Student: The target is sarcosine oxidase subunit gamma from Actinomycetota, or possibly one domain of it: MSRLAAHGVSVDVPAGWEAELSTQPDPAMLDSSLESSDASLVVVHAANFSLPAERGDYGSGAVEIMDRGGIFAALIEFDGASAKSKLFAHEGFPTRLEPADFAPDQLHLSLPGQAGLQQFFHMGSRAFCLYTVIGSYSMRNLLVPELNRMLSGMSIG

The starting design is a 65-residue minibinder: MKKEQRYEQDDDYEVIIYKENGKKTMILYSKKKNKELKKKEFDNSVSWFSVLQFGIRQYFEELKK

A model of the two together, with the target as the first chain:
Amino acid sequence: MSRLAAHGVSVDVPAGWEAELSTQPDPAMLDSSLESSDASLVVVHAANFSLPAERGDYGSGAVEIMDRGGIFAALIEFDGASAKSKLFAHEGFPTRLEPADFAPDQLHLSLPGQAGLQQFFHMGSRAFCLYTVIGSYSMRNLLVPELNRMLSGMSIG
Amino acid sequence: MKKEQRYEQDDDYEVIIYKENGKKTMILYSKKKNKELKKKEFDNSVSWFSVLQFGIRQYFEELKK
């Protein structure tokens, strides 16, 4: 068991899991017409398999090597203004995901047998997406409880 | 084959993202006007997180008008 903690985010990493907590720059710098921000946005990646060093924010590079029993989770912070939109209107960290809510059409990268769930929420003035991928939809009743145990060790604030 | 994700911001606006021809595209769409208010293409190397966050920023910029 190890613990990662930074920027008001804490992750207890159970045996058999790997996690990385990092930050990334505000993508508003992609368009010069937008006001720049100095905010660093938190990204947590966690998996019950070894995370490859080269991977995308939504798990490209990792989900391709994931087997049927694999789980990948990304907690992705959006800028604080986002907390005001209806997309992020749900208050609270989603610690009990339901197997029935996982679907292939939730995924940005759809691989055979995989399913995912995107949940947007806010914590005070902070906005987050929890993006999760399971290695097989057919095993969702086994994999989602394992994911929930991992999520129960995560906190914001 | 085009697969898109739609992120409703309110009763009128949504952010639409998709990949086509090796490019990632963001659209800020008004359902009430049935109109694309902004469209931007990004290189495939730009993360989906960045594309989506850019789109959400465009939504808030539109509200300031």
């Amino acid at each position: 068991m190890s613990r990662l903690a930074a920027h008001g985010v804490s992750v207890d990493v159970p045996a058999g899991w790997e996690a990385e907590l990092s930050t990334q720059p505000d993508p508003a710098m992609l368009d010069s017409s937008l006001e720049s921000s100095d905010a660093s946005l938190v990204v947590v990646h966690a998996a019950n398999f070894s995370l490859p060093a080269e991977r995308g924010d939504y798990g490209s590079g990792a989900v391709e090597i994931m087997d049927r029993g694999g789980i990948f989770a990304a907690l992705i912070e959006f800028d604080g203004a986002s907390a005001k939109s209806k997309l992020f209107a749900h208050e609270g960290f989603p610690t009990r995901l339901e197997p029935a809510d996982f679907a292939p059409d939730q995924l940005h990268l759809s691989l055979p047998g995989q399913a995912g769930l995107q949940q947007f929420f806010h914590m005070g003035s902070r906005a987050f997406c929890l993006y999760t991928v399971i290695g097989s939809y057919s095993m969702r009743n086994l994999l989602v409880p394992e994911l929930n145990r991992m999520l129960s060790g995560m906190s914001i604030g | 084959m085009k697969k898109e994700q739609r992120y409703e911001q309110d009763d009128d606006y949504e952010v639409i993202i998709y990949k086509e021809n090796g490019k990632k595209t963001m659209i800020l769409y008004s359902k009430k006007k049935n109109k694309e208010l902004k469209k931007k293409e990004f290189d495939n190397s730009v993360s989906w997180f960045s594309v989506l966050q850019f789109g959400i920023r465009q939504y808030f910029e539109e509200l300031k008008k």

Where do they meet?

Tutor: The binder's helix lies across target residues Y58, I76, F78 and F120, reaching A81 and S82. Its first strand and the following loop run past target Q118, H108 and the S85–F88 loop. All structures and binding effects here come from computation rather than measurement. Each mutant is compared with the template, the best design so far.

Student: Binder D10, in that loop, only grazes target K86. What does D10S do?

Tutor: It is predicted to be beneficial, and joins the template. Serine also just grazes K86, but binder E8 gains a backbone hydrogen bond with target L87. The benefit may be indirect, through the shape of the loop.

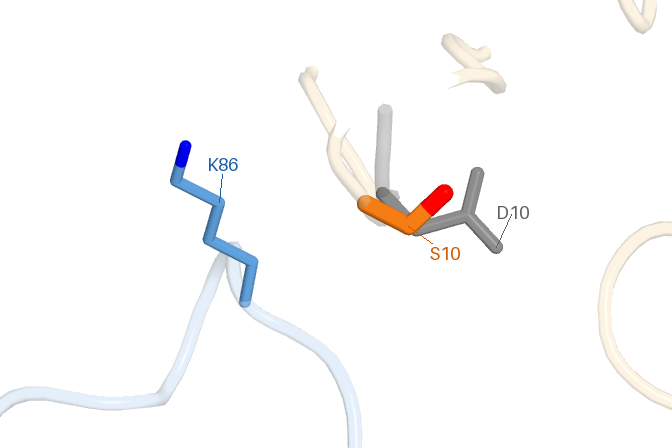
D10S beside target K86, with the old side chain gray, the new one orange and target residues blue. Each close-up shows one of several predicted models, with close polar atoms joined by dashes; the text goes by what most predictions agree on, which may be fewer bonds.

Student: Binder E8, on the strand, has that bond to L87 and lies against target K86 in a salt bridge. What about E8Y?

Tutor: It is predicted to be severely damaging, and no reliable pose emerges. Tyrosine cannot supply the negative charge, so the pairing with K86 probably matters.

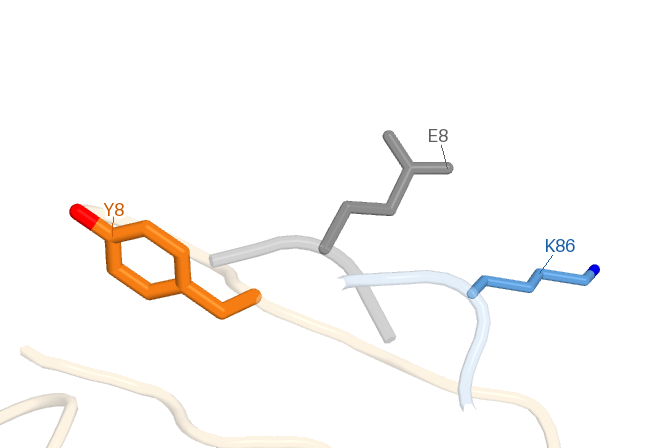
E8Y with target K86.

Student: Binder L52, in the helix, rests against target F78 and F120. How does L52F fare?

Tutor: The predicted effect is strongly negative. The ring keeps both partners and reaches target L87, but binder Q5 and Y7 each lose a contact with target Q118. The extra bulk may push the neighboring strand out of place.

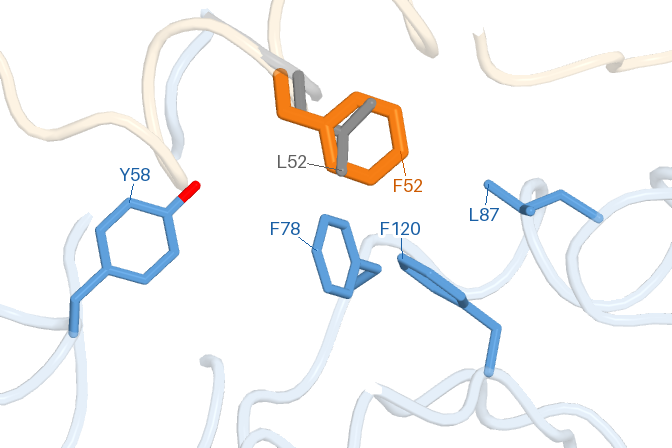
L52F among target Y58, F78, L87 and F120.

Student: Binder Q9, in the loop, hydrogen-bonds to target S85 and pairs backbones with K86. And Q9Y?

Tutor: It is predicted to diminish binding. Tyrosine keeps the backbone pairing, hydrogen-bonds to target S82 and touches S85, L87 and F88. However, binder I56 loses target F88 and binder Y7 stops packing against Q118, so the ring seems to gain contacts at its neighbors' expense.

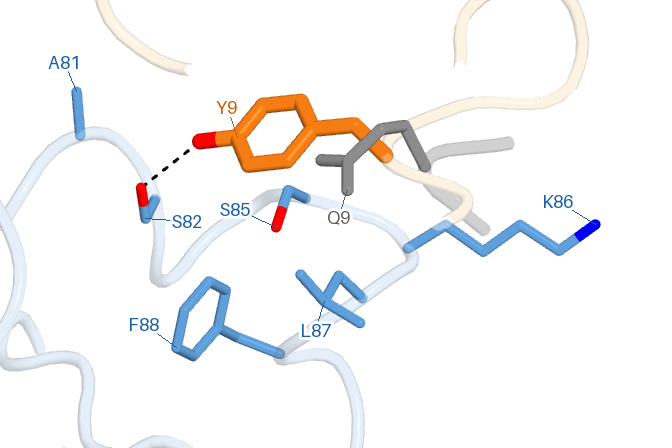
Q9Y with target A81, S82, S85, K86, L87 and F88.

Student: Binder I56 sits in the helix against target F78, S82 and F88. What happens with I56K?

Tutor: It is predicted to be highly deleterious, leaving the binder's placement uncertain. Burying a charge beside two phenylalanines is likely costly.

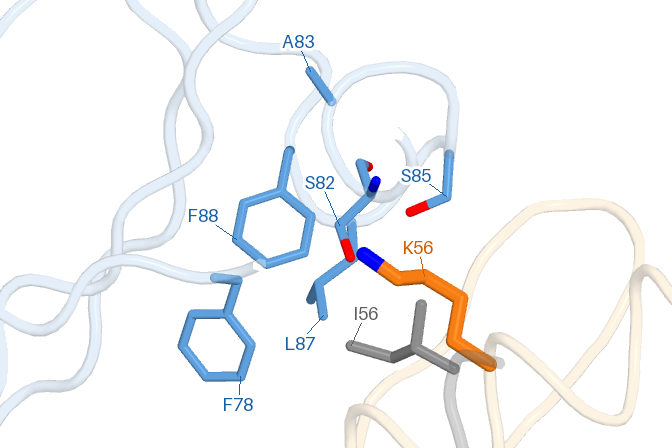
I56K, laid onto the template's pose, with target F78, S82, A83, S85, L87 and F88.

Student: Q5E/L52W changes strand and helix together. Binder Q5 touches target H108 and hydrogen-bonds to Q118 and the D105 backbone, while L52 meets F78 and F120. What is the result?

Tutor: The pair is predicted to impair binding greatly, with no trustworthy pose. Glutamate lacks glutamine's hydrogen-bond donor, and tryptophan may crowd the site, but their effects cannot be separated.

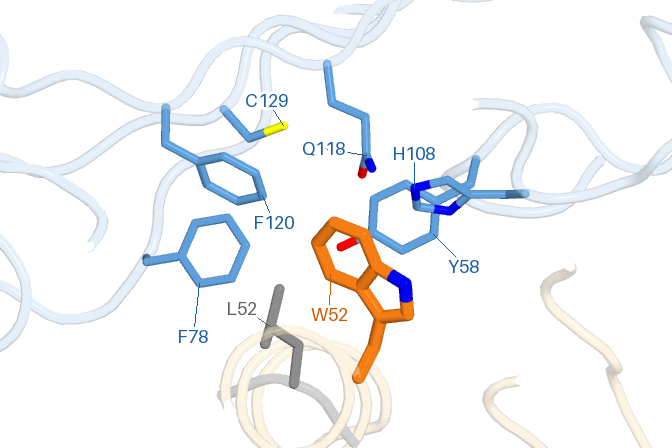
L52W with target Y58, F78, H108, Q118, F120 and C129.

Student: What does Q9W do to the position where glutamine bonds to target S85 and K86?

Tutor: It is predicted to be very damaging. Tryptophan keeps the backbone pairing and leans against target S85 and F88, but binder E8 loses its bond to L87, Y7 its packing with Q118, and L52 its contact with F120. As with tyrosine, a large ring here appears to unsettle the surrounding interface.

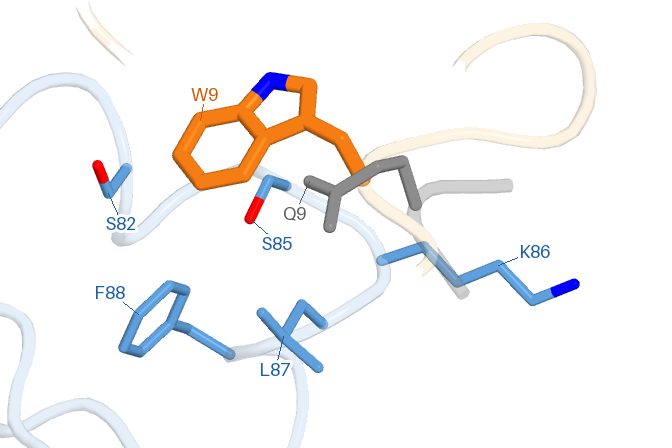
Q9W with target S82, S85, K86, L87 and F88.

Student: In the starting pose, binder Y7 on the strand covers target L87, Q118 and F120 and hydrogen-bonds to H108 and Q118. Binder W48, in the helix, meets target Y58 and H108. What about Y7H/W48L?

Tutor: The predicted effect is strongly negative, and the binder finds no dependable placement. Both replacements are smaller and may leave this surface poorly covered, though either could be responsible.

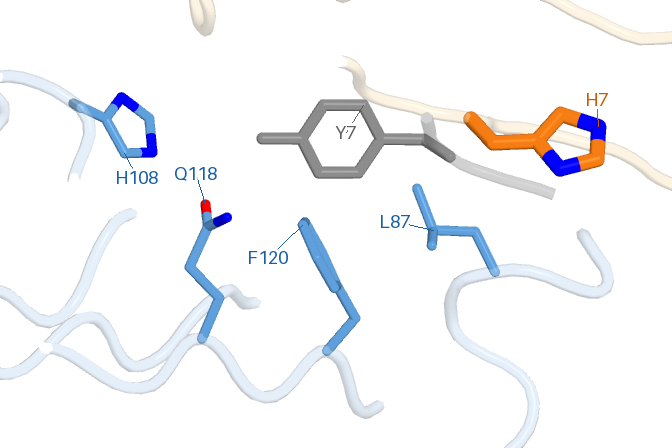
Y7H with target L87, H108, Q118 and F120.

Student: Q9E/I56V alters the glutamine bonded to target S85 and K86, and the isoleucine touching F78, S82 and F88. How does it do?

Tutor: It is predicted to be deleterious. Glutamate preserves both bonds and adds contact with target L87, whereas valine reaches only S82. Losing the two phenylalanines is a plausible cause, although the glutamate may contribute.

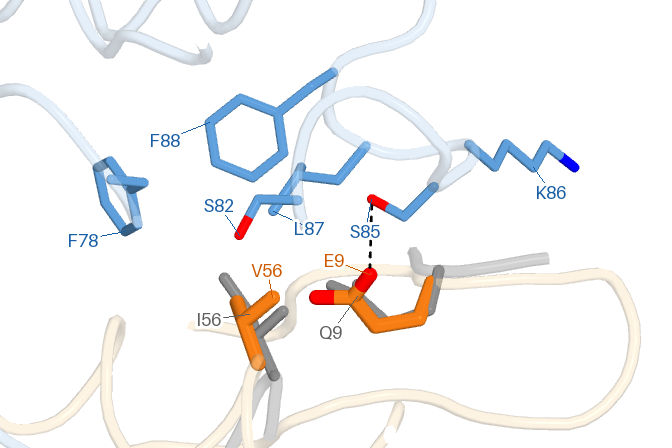
Q9E/I56V with target F78, S82, S85, K86, L87 and F88.

Student: In the template, binder F49 projects from the helix onto target Q24, L41, D57, I76 and F78. What does F49R do?

Tutor: It is predicted to boost binding, and is carried forward. Arginine forms a salt bridge with target D57 while still lying against I76 and F78. A long hydrocarbon stem with a charged tip seems to suit this partly greasy, partly acidic spot. Binder K3 also gains hydrogen bonds to target P104, L107 and S110.

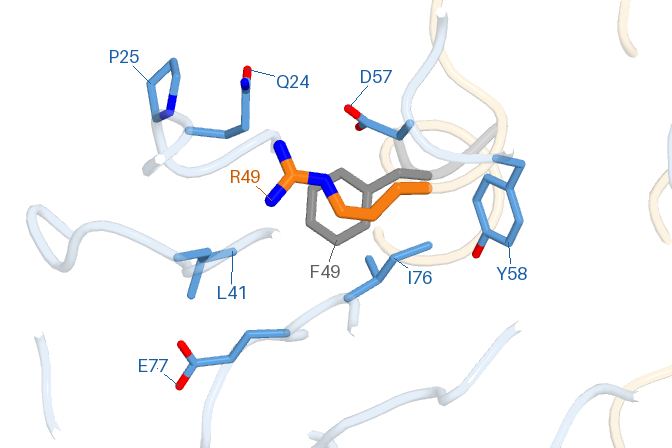
F49R with target Q24, P25, L41, D57, Y58, I76 and E77.

Student: Consider Q9L/R57N. Binder Q9 bonds to target S85 and K86. Binder R57, in the helix, forms salt bridges with target D26 and D79 and touches A28 and L34. What is predicted?

Tutor: The pair is predicted to be advantageous, and becomes part of the template. Leucine retains the backbone pairing and nestles against target S85 and L87, while asparagine makes no lasting target contact. Leucine may fill the space without the crowding of a ring, but neither change can be credited alone. The arginine's salt bridges appear dispensable in this combination.

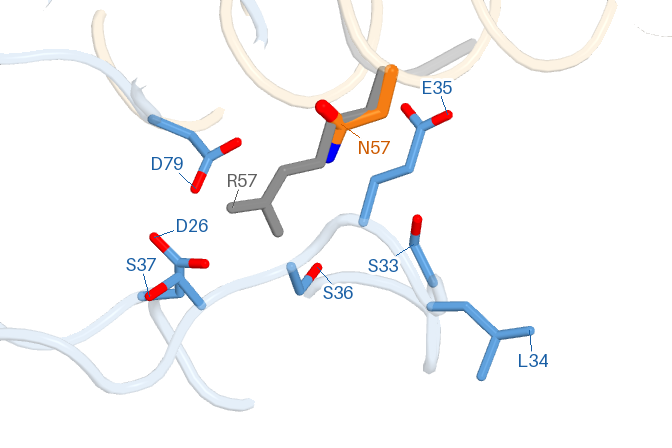
R57N with target D26, S33, L34, E35, S36, S37 and D79.

Student: Binder L52 still sits against target F78 and F120. And L52Y?

Tutor: It is predicted to diminish binding sharply. The pose shifts, putting tyrosine against target P27 and D79, and binder Q5 loses its bonds to D105 and Q118. Together with the phenylalanine and tryptophan mutants, this suggests too little room for an aromatic ring.

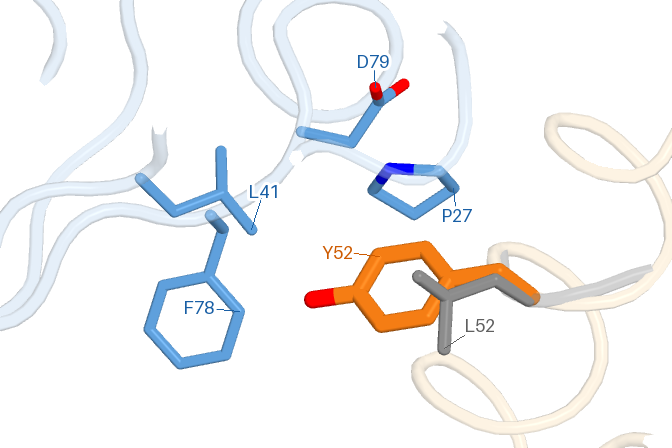
L52Y, with the old binder laid onto the new pose, beside target P27, L41, F78 and D79.

Student: Binder R49 now lies along target I76 and F78, near L52 on F78 and F120. What about R49M/L52A?

Tutor: The predicted effect is negative. Methionine keeps I76 and F78 and makes a backbone hydrogen bond to target D57, but alanine no longer reaches F120. Binder K3, Q5 and Y7 also lose hydrogen bonds. Alanine may leave a gap, though removing the arginine's charge could matter too.

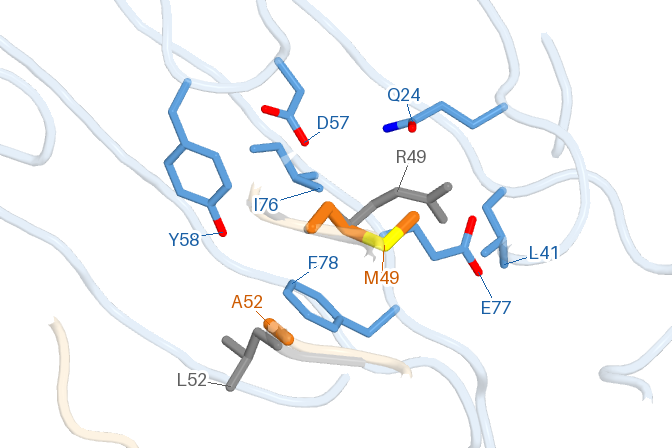
R49M/L52A with target Q24, L41, D57, Y58, I76, E77 and F78.

Student: Binder F60, late in the helix, contacts target A81, S82 and K84. How does F60Y fare?

Tutor: It is predicted to impair binding. Tyrosine hydrogen-bonds to the backbone of target A81 and S85, but of the old packing it keeps only A81. The new bonds may not repay the cost of taking a hydroxyl out of water.

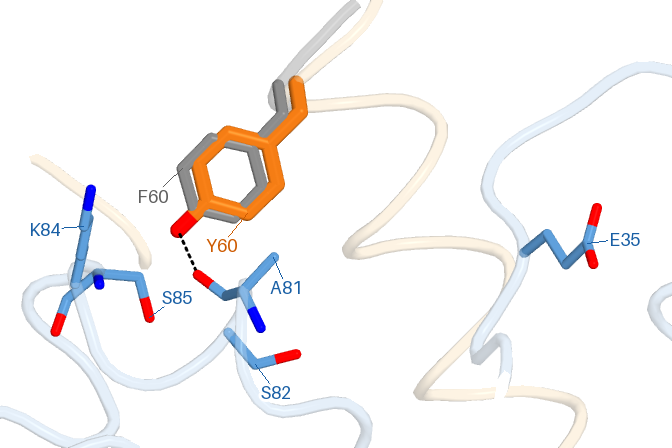
F60Y with target E35, A81, S82, K84 and S85.

Student: And F60L, replacing the same ring on A81, S82 and K84?

Tutor: It is predicted to be neutral, so the template keeps F60. Leucine touches only target A81, while binder Y59 picks up target S85. A nonpolar side chain seems sufficient here, aromatic or not.

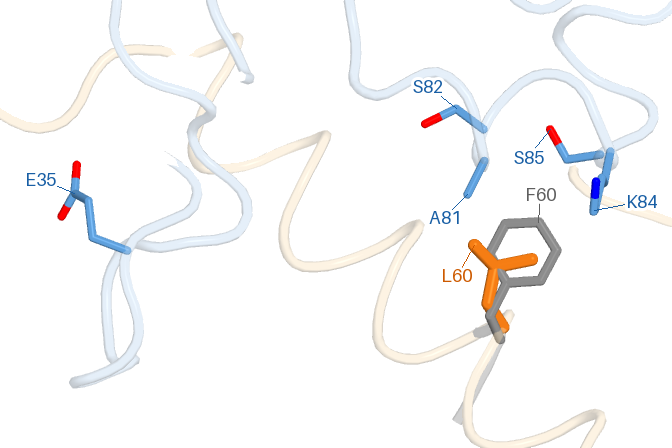
F60L with target E35, A81, S82, K84 and S85.

Student: What about F60K against that same patch?

Tutor: It is predicted to be severely deleterious. Lysine touches target A81 and forms a salt bridge with D79, yet binder Y7 loses its hold on Q118. The contacts do not explain that distant loss, but both polar replacements suggest a preference for nonpolar residues here.

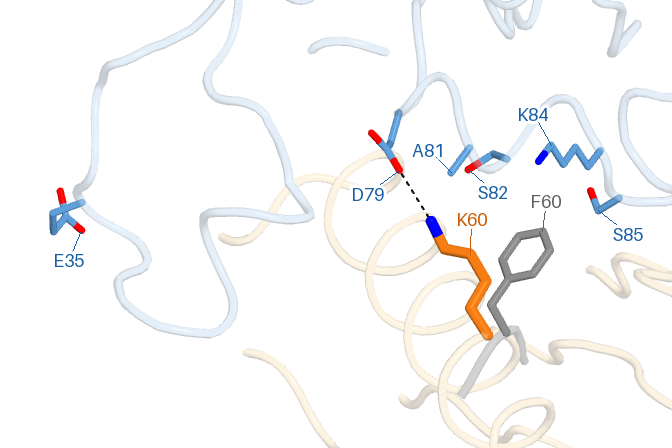
F60K with target E35, D79, A81, S82, K84 and S85.

Student: Binder E61, in the helix, has no stable target contact. What does E61D do?

Tutor: It is predicted to be tolerated, with no real gain, and is not kept. Aspartate also stays clear of the target, which probably explains the indifference, although binder K3 loses its bond to target S110.

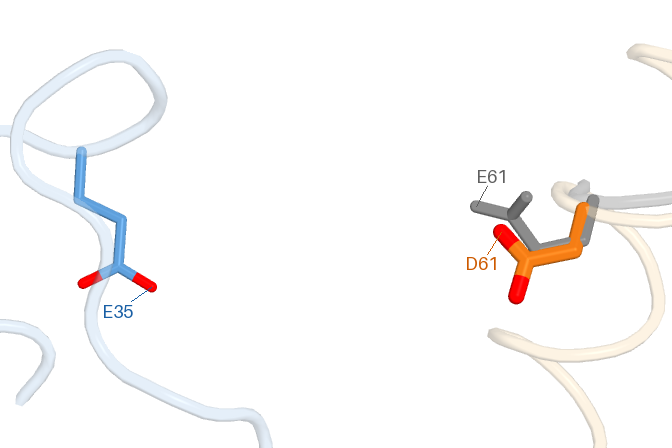
E61D with target E35.

Student: Which design comes out best overall?

Tutor: The one carrying Q9L/D10S/F49R/R57N. It is predicted to bind far better than the start, with a confidently modelled interface: MKKEQRYELSDDYEVIIYKENGKKTMILYSKKKNKELKKKEFDNSVSWRSVLQFGINQYFEELKK

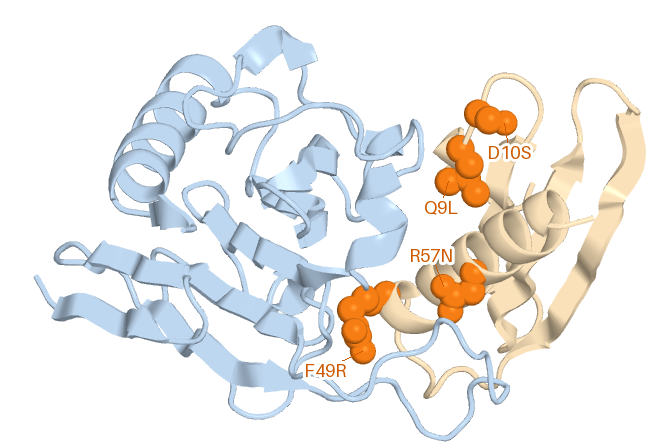
The whole final complex, with the target pale blue, the binder pale orange and the side chains that differ from the start as orange spheres.

Student: So what does this target want from a binder?

Tutor: The predictions favor a snug nonpolar core on the binder's helix: leucine at 52 against target F78 and F120, isoleucine at 56 against F88, and phenylalanine or leucine at 60 against A81. Arginine is favored at 49, along target I76 and F78, although its salt bridge to D57 does not persist in the final model.

Along the strand, they favor glutamate at 8 for target K86, a compact leucine at 9 and serine at 10, with the backbone paired to K86 and L87. Binder Q5 and Y7 hold target Q118, and W48 covers Y58 and H108. These three, like L9, are changed only in pairs, so their individual roles are less certain. Positions 57 and 61 appear to need no target contact.

The predictions disfavor aromatic rings at 8, 9 and 52, lysine at 56, polar groups at 60, and probably smaller residues at 52 and 56. A new contact is seldom predicted to help when it comes with a weaker grip on target Q118.